A glutamate on one of the target's helices sits where both antibody chains meet it. In the starting design, a heavy-chain lysine, a light-chain arginine and a light-chain tyrosine all reach for it, while a patch of phenylalanines and isoleucines lies close by. The target is an AlgX/AlgJ SGNH hydrolase-like domain-containing protein from an unclassified Okeania, possibly just one domain of it, and the binder is an antibody Fv. Every structure and change in binding described here is computed, and none is measured.

Target sequence: MKIFEELAEINRDKNSTLVVIYLPTRFDYYGNESDFWRQYLQVKLEKHNIIYLDLIAEFRKIIPNEKVETVFLEGDGHYSVFGNEFFANLLYENLLSMS

Starting heavy and light chains: VH: DVQLQESGPSLVKPSQTLSLTCSVTGDLVSSRIWSWIRKFPGNRLEYMGYVLPNGSTYYNPSLKSRISITRDTSKNQYYLDLNSVTTEDTATYYCANYKTEYWGQGTLVTVSA VL: DIVLTQSPATLSVTPGNSVSLSCRASQSVLVSVHWYQQKSHESPRLLIKYALFDESGIPSRFRGRGRGTRFRLSINSVETEDFGMYFCQQRFFRRVTFGGGTKLEIK

In silico complex, binder last:
């Protein structure tokens, strides 16, 4: 938390808005292991008026189970070209709705 | 779950203001981005604009001087006003959420002398 | 503005055959192309979201593909209920536009 608080102060001094984004992993689609940590982080960041975006619910809702691998490169956790573009579009839509 | 219903006059005279209401059930008008779309004779769709949760709006540039989208969160409704209509504004008007996952049934508005 | 060009304007097909519909964007929209079906006297129905992903309840014979500027909707083994209008839509940034549509009709 201390690092995020310092970043928030720096951004306020520069008239910038800090947004913290959790980028979904392959395992976030199937499992709940990060749920507790992400919920904890959300509460802490909100108390310090830091914007937090978590795309996992929409990721699970939009992409059917059998097509999850279209957003990832084979053999590791990096996004495919399609995955980068998908999450970029999804992030834009979330930022638009936050106004 | 979410349902949208358009209401308003089916006939409007040229130079008047076209005013439509969208009633929303199953969700809060204050919680999503809501939009108006129209379909012209000849099956062309036009995205007219939307209103954000904070009340800000986006309007299609071709309509910007004539269009207003507003809402009443206590009635759970949002509205379209299109000023100075001509016969070219004859179309079926739809309300929908921003992502156009939920559509109203549509209402035909004819602009005729 | 981002212009979506759909082709062909009309596509005649015998039921049981497969078809492919084109949507071309005047600039990259990443993957923000969404496909709609509209039958006579009905509201548009979302078929495909984000170029690839079937909306819930949509038959698997509908398949989307593409990214950037070139997108396609395929319908394998067209059924009689599939005839009607098909529209692509983009939502890149704040500018939402539709294509001109493709009419799918019985041959």
């Amino acid at each position: 938390m201390k690092i995020f608080e310092e970043l928030a102060e720096i951004n306020r001094d520069k008239n910038s808005t800090l947004v913290v984004i959790y980028l979904p992993t392959r395992f976030d689609y199937y499992g709940n292991e990060s749920d507790f940590w992400r919920q904890y982080l959300q509460v802490k960041l909100e108390k310090h008026n830091i914007i937090y975006l978590d795309l996992i619910a929409e990721f699970r809702k939009i992409i059917p189970n059998e097509k999850v691998e279209t957003v990832f490169l084979e053999g590791d956790g990096h996004y495919s070209v399609f995955g980068n573009e998908f999450f970029a579009n999804l992030l834009y839509e979330n930022l638009l709705s936050m106004s | 779950d979410v349902q949208l219903q358009e209401s308003g006059p089916s006939l409007v005279k040229p130079s008047q203001t076209l005013s439509l209401t969208c009633s929303v059930t199953g969700d809060l008008v204050s919680s999503r981005i809501w939009s108006w779309i129209r379909k012209f004779p000849g099956n062309r769709l036009e995205y007219m604009g939307y209103v954000l949760p904070n009340g800000s709006t986006y309007y299609n540039p071709s309509l910007k001087s004539r269009i207003s989208i507003t809402r009443d969160t206590s009635k759970n409704q949002y509205y379209l006003d299109l000023n100075s209509v001509t016969t070219e504004d004859t179309a079926t008007y739809y309300c929908a959420n921003y992502k156009t996952e939920y559509w109203g049934q549509g209402t035909l508005v004819t602009v005729s002398a | 503005d981002i212009v979506l060009t759909q082709s062909p304007a009309t596509l005649s097909v015998t039921p049981g055959n497969s078809v492919s519909l084109s949507c071309r964007a005047s600039q990259s929209v990443l993957v923000s192309v969404h496909w709609y079906q509209q039958k006579s006297h009905e509201s548009p129905r979302l078929l495909i979201k984000y170029a690839l992903f079937d909306e819930s309840g949509i038959p698997s014979r509908f398949r989307g593909r593409g990214r950037g500027t070139r997108f396609r909707l395929s319908i394998n083994s067209v059924e009689t209920e599939d005839f009607g209008m098909y529209f692509c839509q983009q939502r890149f940034f704040r500018r939402v536009t539709f294509g001109g549509g493709t009419k799918l009709e019985i041959k």

Numbering runs sequentially along each chain. The glutamate is target E93, and its partners are heavy K99, light R91 and light Y50. Each variant is built on the current lead and compared with it, beginning with the starting design.

The first variant is heavy K99→N + light V31→T, and the predicted verdict is strongly destabilizing for binding. No reliable bound pose emerges. Heavy K99, in CDR-H3, forms salt bridges with target E58 and E93, which a short, neutral asparagine cannot do. Light V31, in CDR-L1, rests against target F82, E85 and F86, where threonine would put a hydroxyl beside aromatic rings. Either edit could be responsible.

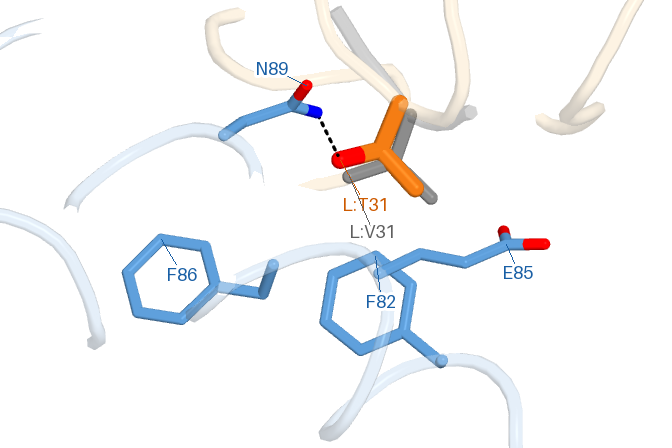
Light V31→T beside target F82, E85, F86 and N89, with the old side chain gray, the new one orange and target residues blue. The close-ups each come from a single predicted structure, whose polar contacts are dashed; the text goes by what most predictions agree on, which may be fewer bonds.

The binder is changed by light S32→A, and no net effect on binding is predicted. This CDR-L1 serine has a backbone hydrogen bond with target N89, whereas alanine only grazes it. Neighboring light L30 and V31 also lose their contacts with N89, so these links appear to have some slack. The lead keeps its serine.

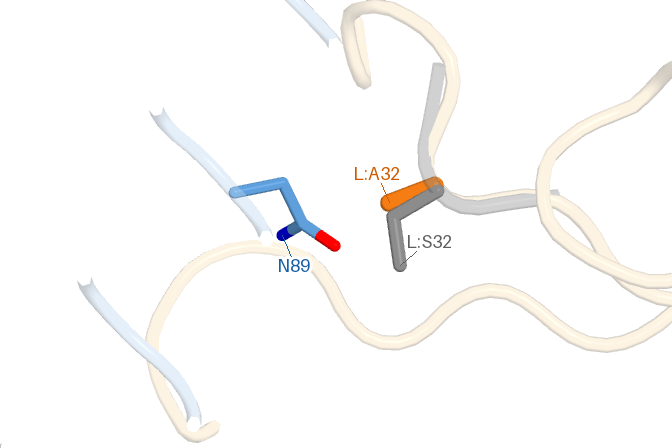
Light S32→A beside target N89.

With light R91→G applied, binding is expected to be greatly reduced. The complex can no longer be modelled with confidence. Glycine removes the salt bridge from CDR-L3 to target E93, along with all the bulk of the side chain. As a lone edit, it shows that this position matters, though not whether charge or size counts more.

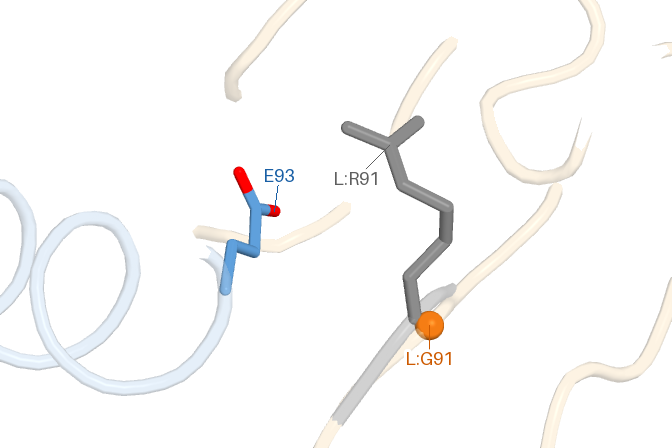
Light R91→G beside target E93.

The light R91→Y + light F92→L change badly hurts predicted binding. Again there is no dependable pose. Tyrosine is large but uncharged, so it cannot replace the salt bridge to target E93. Light F92 only brushes target N89, which makes the arginine the likelier loss, although the edits are not separated here.

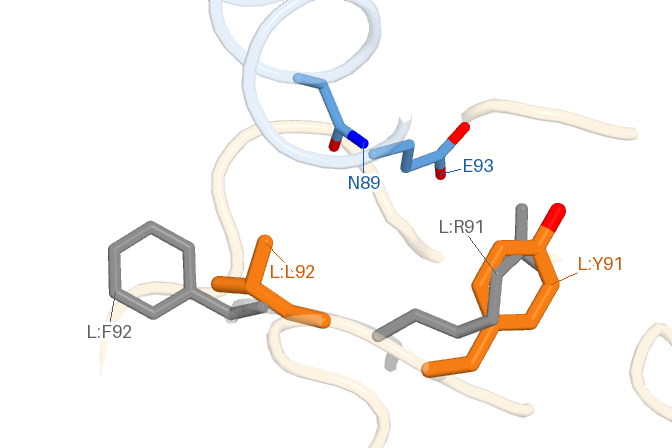
Light R91→Y + light F92→L beside target N89 and E93.

The light F93→G variant is predicted to bind more strongly than the current lead. This CDR-L3 phenylalanine lies against target Y92 and also makes a backbone hydrogen bond with it. Glycine gives up the packing and keeps the bond. Elsewhere, light S32 settles against target N89 and light D54 gains a salt bridge with target K67. Removing the ring may let the light chain seat itself better. The edit is carried forward into a new lead.

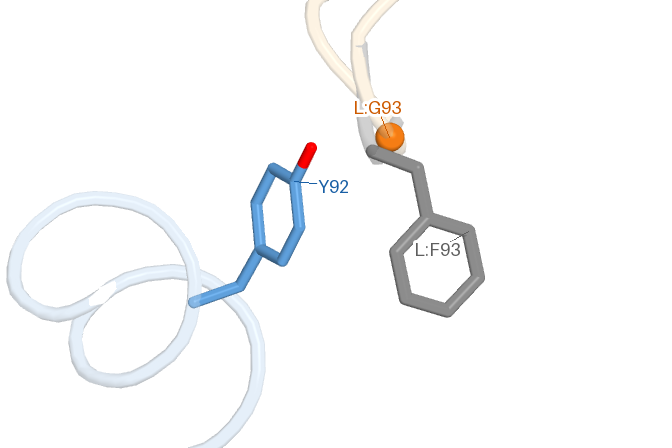
Light F93→G beside target Y92.

Heavy I33→F + light L30→S is computed to be highly unfavorable. In CDR-H1, phenylalanine touches target L96 and S97 just as isoleucine does. In CDR-L1, serine trades leucine's packing against target E85 and N89 for hydrogen bonds, while light V31 and S32 lose their backbone bonds to N89. The new polar contacts may be poor payment for a displaced loop, but the bulkier heavy-chain ring could also contribute.

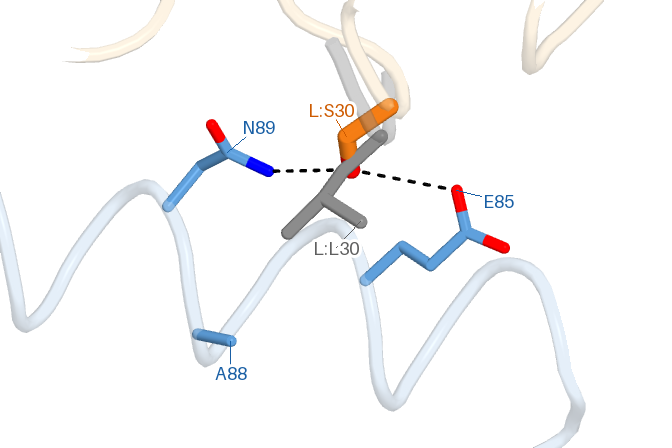
Light L30→S beside target E85, A88 and N89.

For light V31→I, the predicted verdict is destabilizing. Isoleucine still meets target F82, E85 and F86, but it presses against N89 in place of valine's backbone hydrogen bond. Light L30 and S32 lose their hold on N89 as well. Since similar losses are tolerated with light S32→A, the likely problem is crowding by the extra carbon.

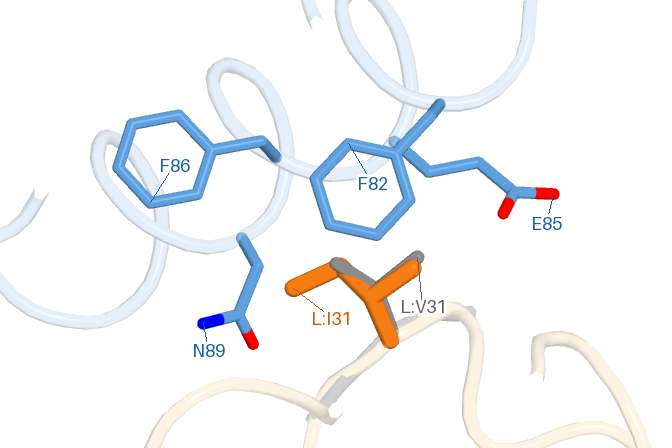
Light V31→I beside target F82, E85, F86 and N89.

Changing the binder by light F92→L alone has no net effect in the prediction. Phenylalanine skims target N89, and leucine skims N89 and Y92, while light S32 loses some packing on N89. The position looks peripheral, which strengthens the case against light R91→Y in the earlier pair. The lead is unchanged.

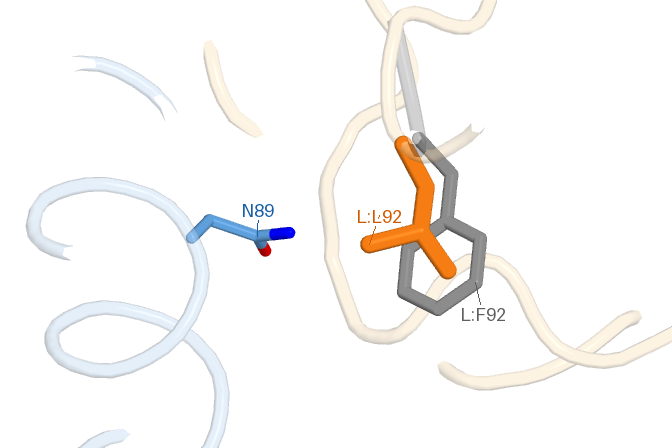
Light F92→L beside target N89.

With light L30→I + light F53→E, binding is expected to fall sharply. The model finds no convincing pose. Light F53, in CDR-L2, nestles among target I63, P64, K67, F82 and F86, and burying a carboxylate in such greasy surroundings is usually costly. That is the more plausible cause, though isoleucine's branching could also disturb the contact that light L30 makes with target E85 and N89.

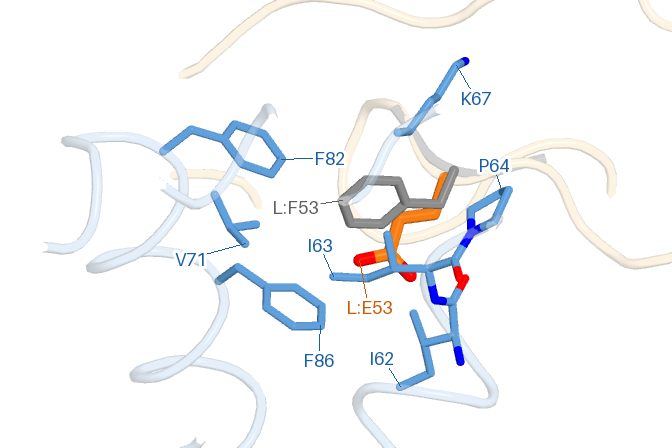
Light F53→E, laid onto the earlier design's pose, among target I62, I63, P64, K67, V71, F82 and F86.

The heavy I33→V + light Y50→L change severely hurts modelled binding. It leaves no trustworthy pose. Light Y50, in CDR-L2, does double duty, lying against target I62, F86 and N89 while its hydroxyl bonds to E93. Leucine has neither the flat ring nor the hydroxyl. Valine also trims the heavy-chain side chain facing target L96 and S97, so the cost may be shared.

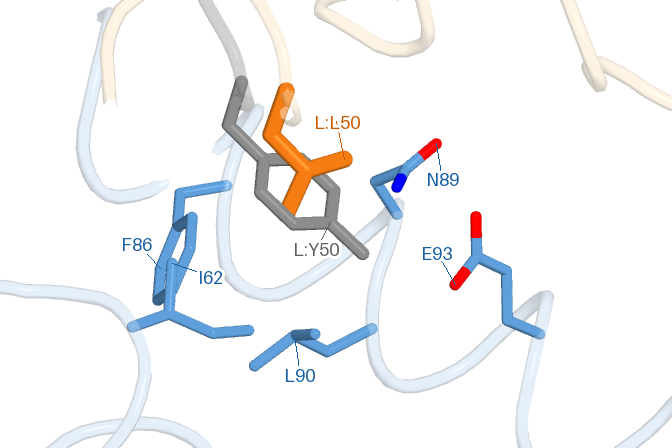
Light Y50→L beside target I62, F86, N89, L90 and E93.

The light Y50→I + light F53→T variant is predicted to bind far less strongly than the current lead. Its placement on the target is uncertain. Both CDR-L2 rings give way to smaller, branched side chains, which probably cannot cover the surface around target I62, I63 and F86 or reach E93.

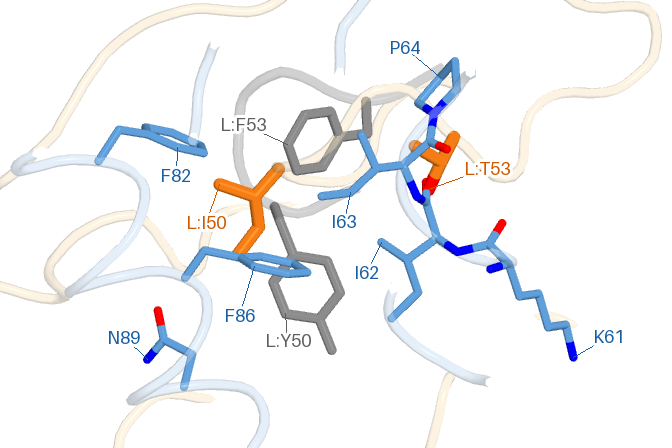
Light Y50→I + light F53→T, laid onto the earlier design's pose, near target K61, I62, I63, P64, F82, F86 and N89.

Heavy Y98→R + light L52→I comes out as favorable for predicted binding. In CDR-H3, arginine leans on target L96 as tyrosine does. In CDR-L2, isoleucine keeps leucine's packing against target T70 and F82 and its backbone hydrogen bond with K67. Heavy K99 actually loses its salt bridge to target E93, and light Y50 its packing there, so the contacts do not explain the gain. Added positive charge near an acidic surface or a snugger isoleucine might, but neither edit is tested alone. Both join the lead.

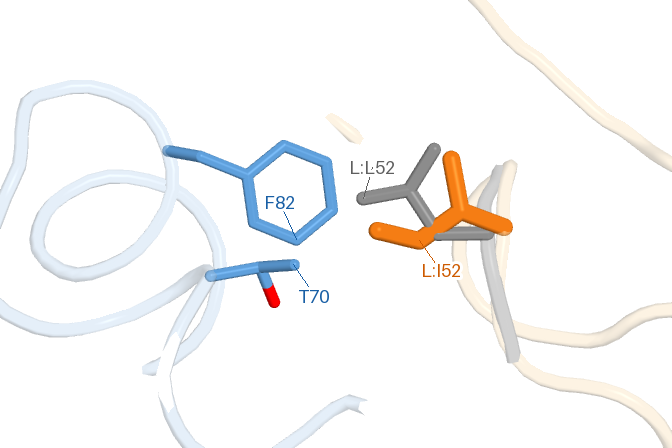
Light L52→I beside target T70 and F82.

For light D54→P + light R91→F, the computed verdict is neutral. Light D54, in CDR-L2, pairs with target K67 but sits near the like charge of E66, and proline replaces both interactions with packing against P64 and K67. Phenylalanine drops the salt bridge to target E93 and rests on N89. Meanwhile heavy R98 picks up a bridge to E93, light K49 and Y50 gain hydrogen bonds, and heavy K99's bridge to target E58 and some CDR-L1 contacts disappear. Heavy R98, absent from the earlier variants at light 91, may be covering for the lost arginine. Neither edit is kept.

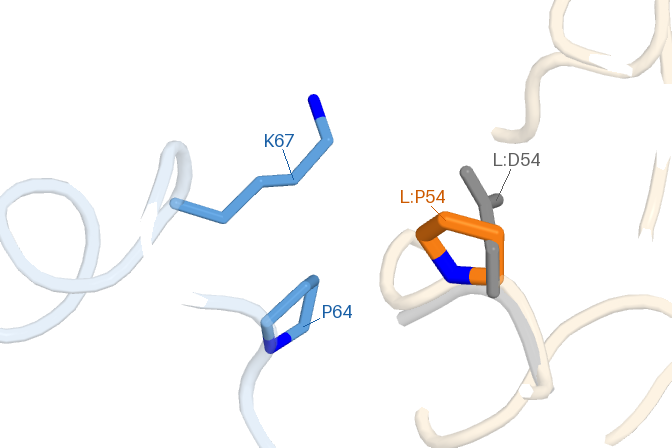
Light D54→P beside target P64 and K67.

When the binder is changed by light R94→K, predicted binding stays about level. In the current lead this CDR-L3 arginine has no persistent contact with the target. Lysine keeps the charge and shows a backbone hydrogen bond with target Y92, which brings no clear benefit. Arginine stays.

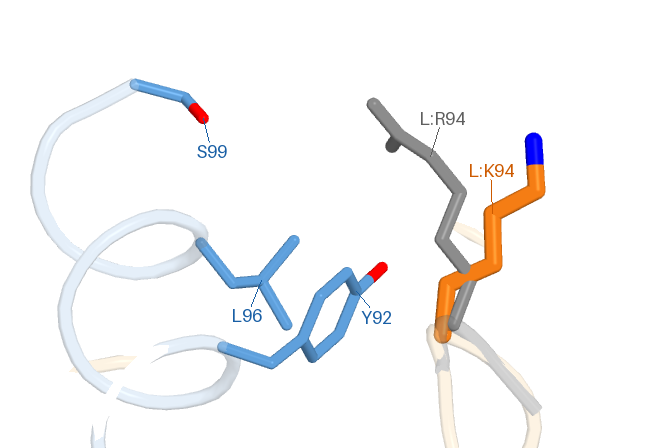
Light R94→K near target Y92, L96 and S99.

With light I52→Y + light R91→N applied, binding is expected to be much reduced. Tyrosine retains the backbone bond with target K67 and the contact with F82, but loses T70. Asparagine hardly reaches target E93, and this time heavy R98 gains no replacement bridge. An unpaired glutamate and a poorly fitting ring are both reasonable suspects.

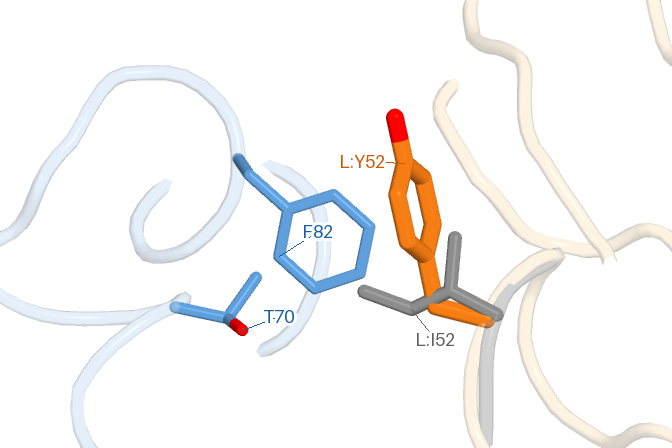
Light I52→Y beside target T70 and F82.

The heavy Y50→F + light F53→N change greatly hurts predicted binding. Heavy Y50, in CDR-H2, has only a glancing contact with target L96 to lose. At light 53, asparagine keeps target P64 but abandons I63, K67, F82 and F86. Light I52 also slips off target T70 and heavy N54 off S99, and a new salt bridge from heavy E101 to target K61 does not compensate. The vacated hydrophobic patch is the likeliest cause.

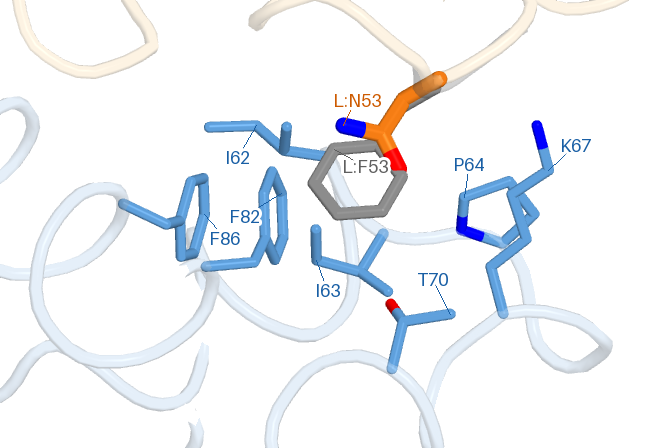
Light F53→N among target I62, I63, P64, K67, T70, F82 and F86.

The heavy S56→G variant is predicted to bind about as strongly as the current lead. Neither residue makes lasting contact with the target from this CDR-H2 position, so there is little to gain or lose. The edit is not retained.

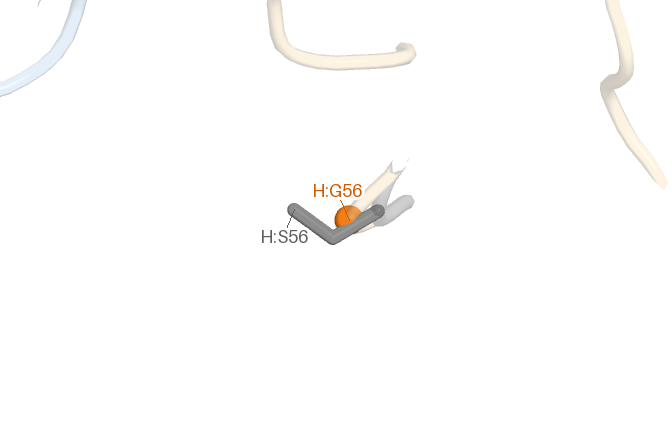
Heavy S56→G, with no target residue close enough to be drawn.

The best design overall carries heavy Y98→R + light L52→I + light F93→G. It is predicted to bind far better than the starting design, with moderate confidence in the modelled interface.

Final heavy and light chains: VH: DVQLQESGPSLVKPSQTLSLTCSVTGDLVSSRIWSWIRKFPGNRLEYMGYVLPNGSTYYNPSLKSRISITRDTSKNQYYLDLNSVTTEDTATYYCANRKTEYWGQGTLVTVSA VL: DIVLTQSPATLSVTPGNSVSLSCRASQSVLVSVHWYQQKSHESPRLLIKYAIFDESGIPSRFRGRGRGTRFRLSINSVETEDFGMYFCQQRFGRRVTFGGGTKLEIK

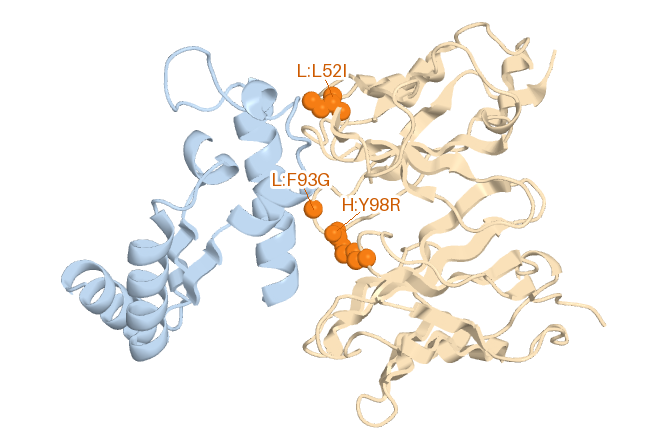
The whole final complex, with the target pale blue, the binder pale orange and side chains that differ from the start shown as orange spheres.

The predictions favor a binder that covers the target's hydrophobic patch around I62, I63, F82 and F86 with aromatic rings: tyrosine at light 50, whose hydroxyl also reaches target E93, and phenylalanine at light 53. Every variant replacing either with a smaller or polar side chain fares much worse, although each carries a second edit. Around them, compact aliphatic residues fit, with leucine at light 30, valine at light 31 and isoleucine at light 52 and heavy 33. Even slight extra bulk at light 31 is disfavored.

The target's glutamates appear to want long, positive partners: light R91 for E93, heavy K99 for E58 and light R67 for E85, the last of these untested. Avoid removing light R91 unless another side chain, such as heavy R98, takes over its salt bridge. At light 93, the predictions prefer glycine to a large ring, while light 32, 92 and 94 and heavy 56 tolerate the modest edits tried.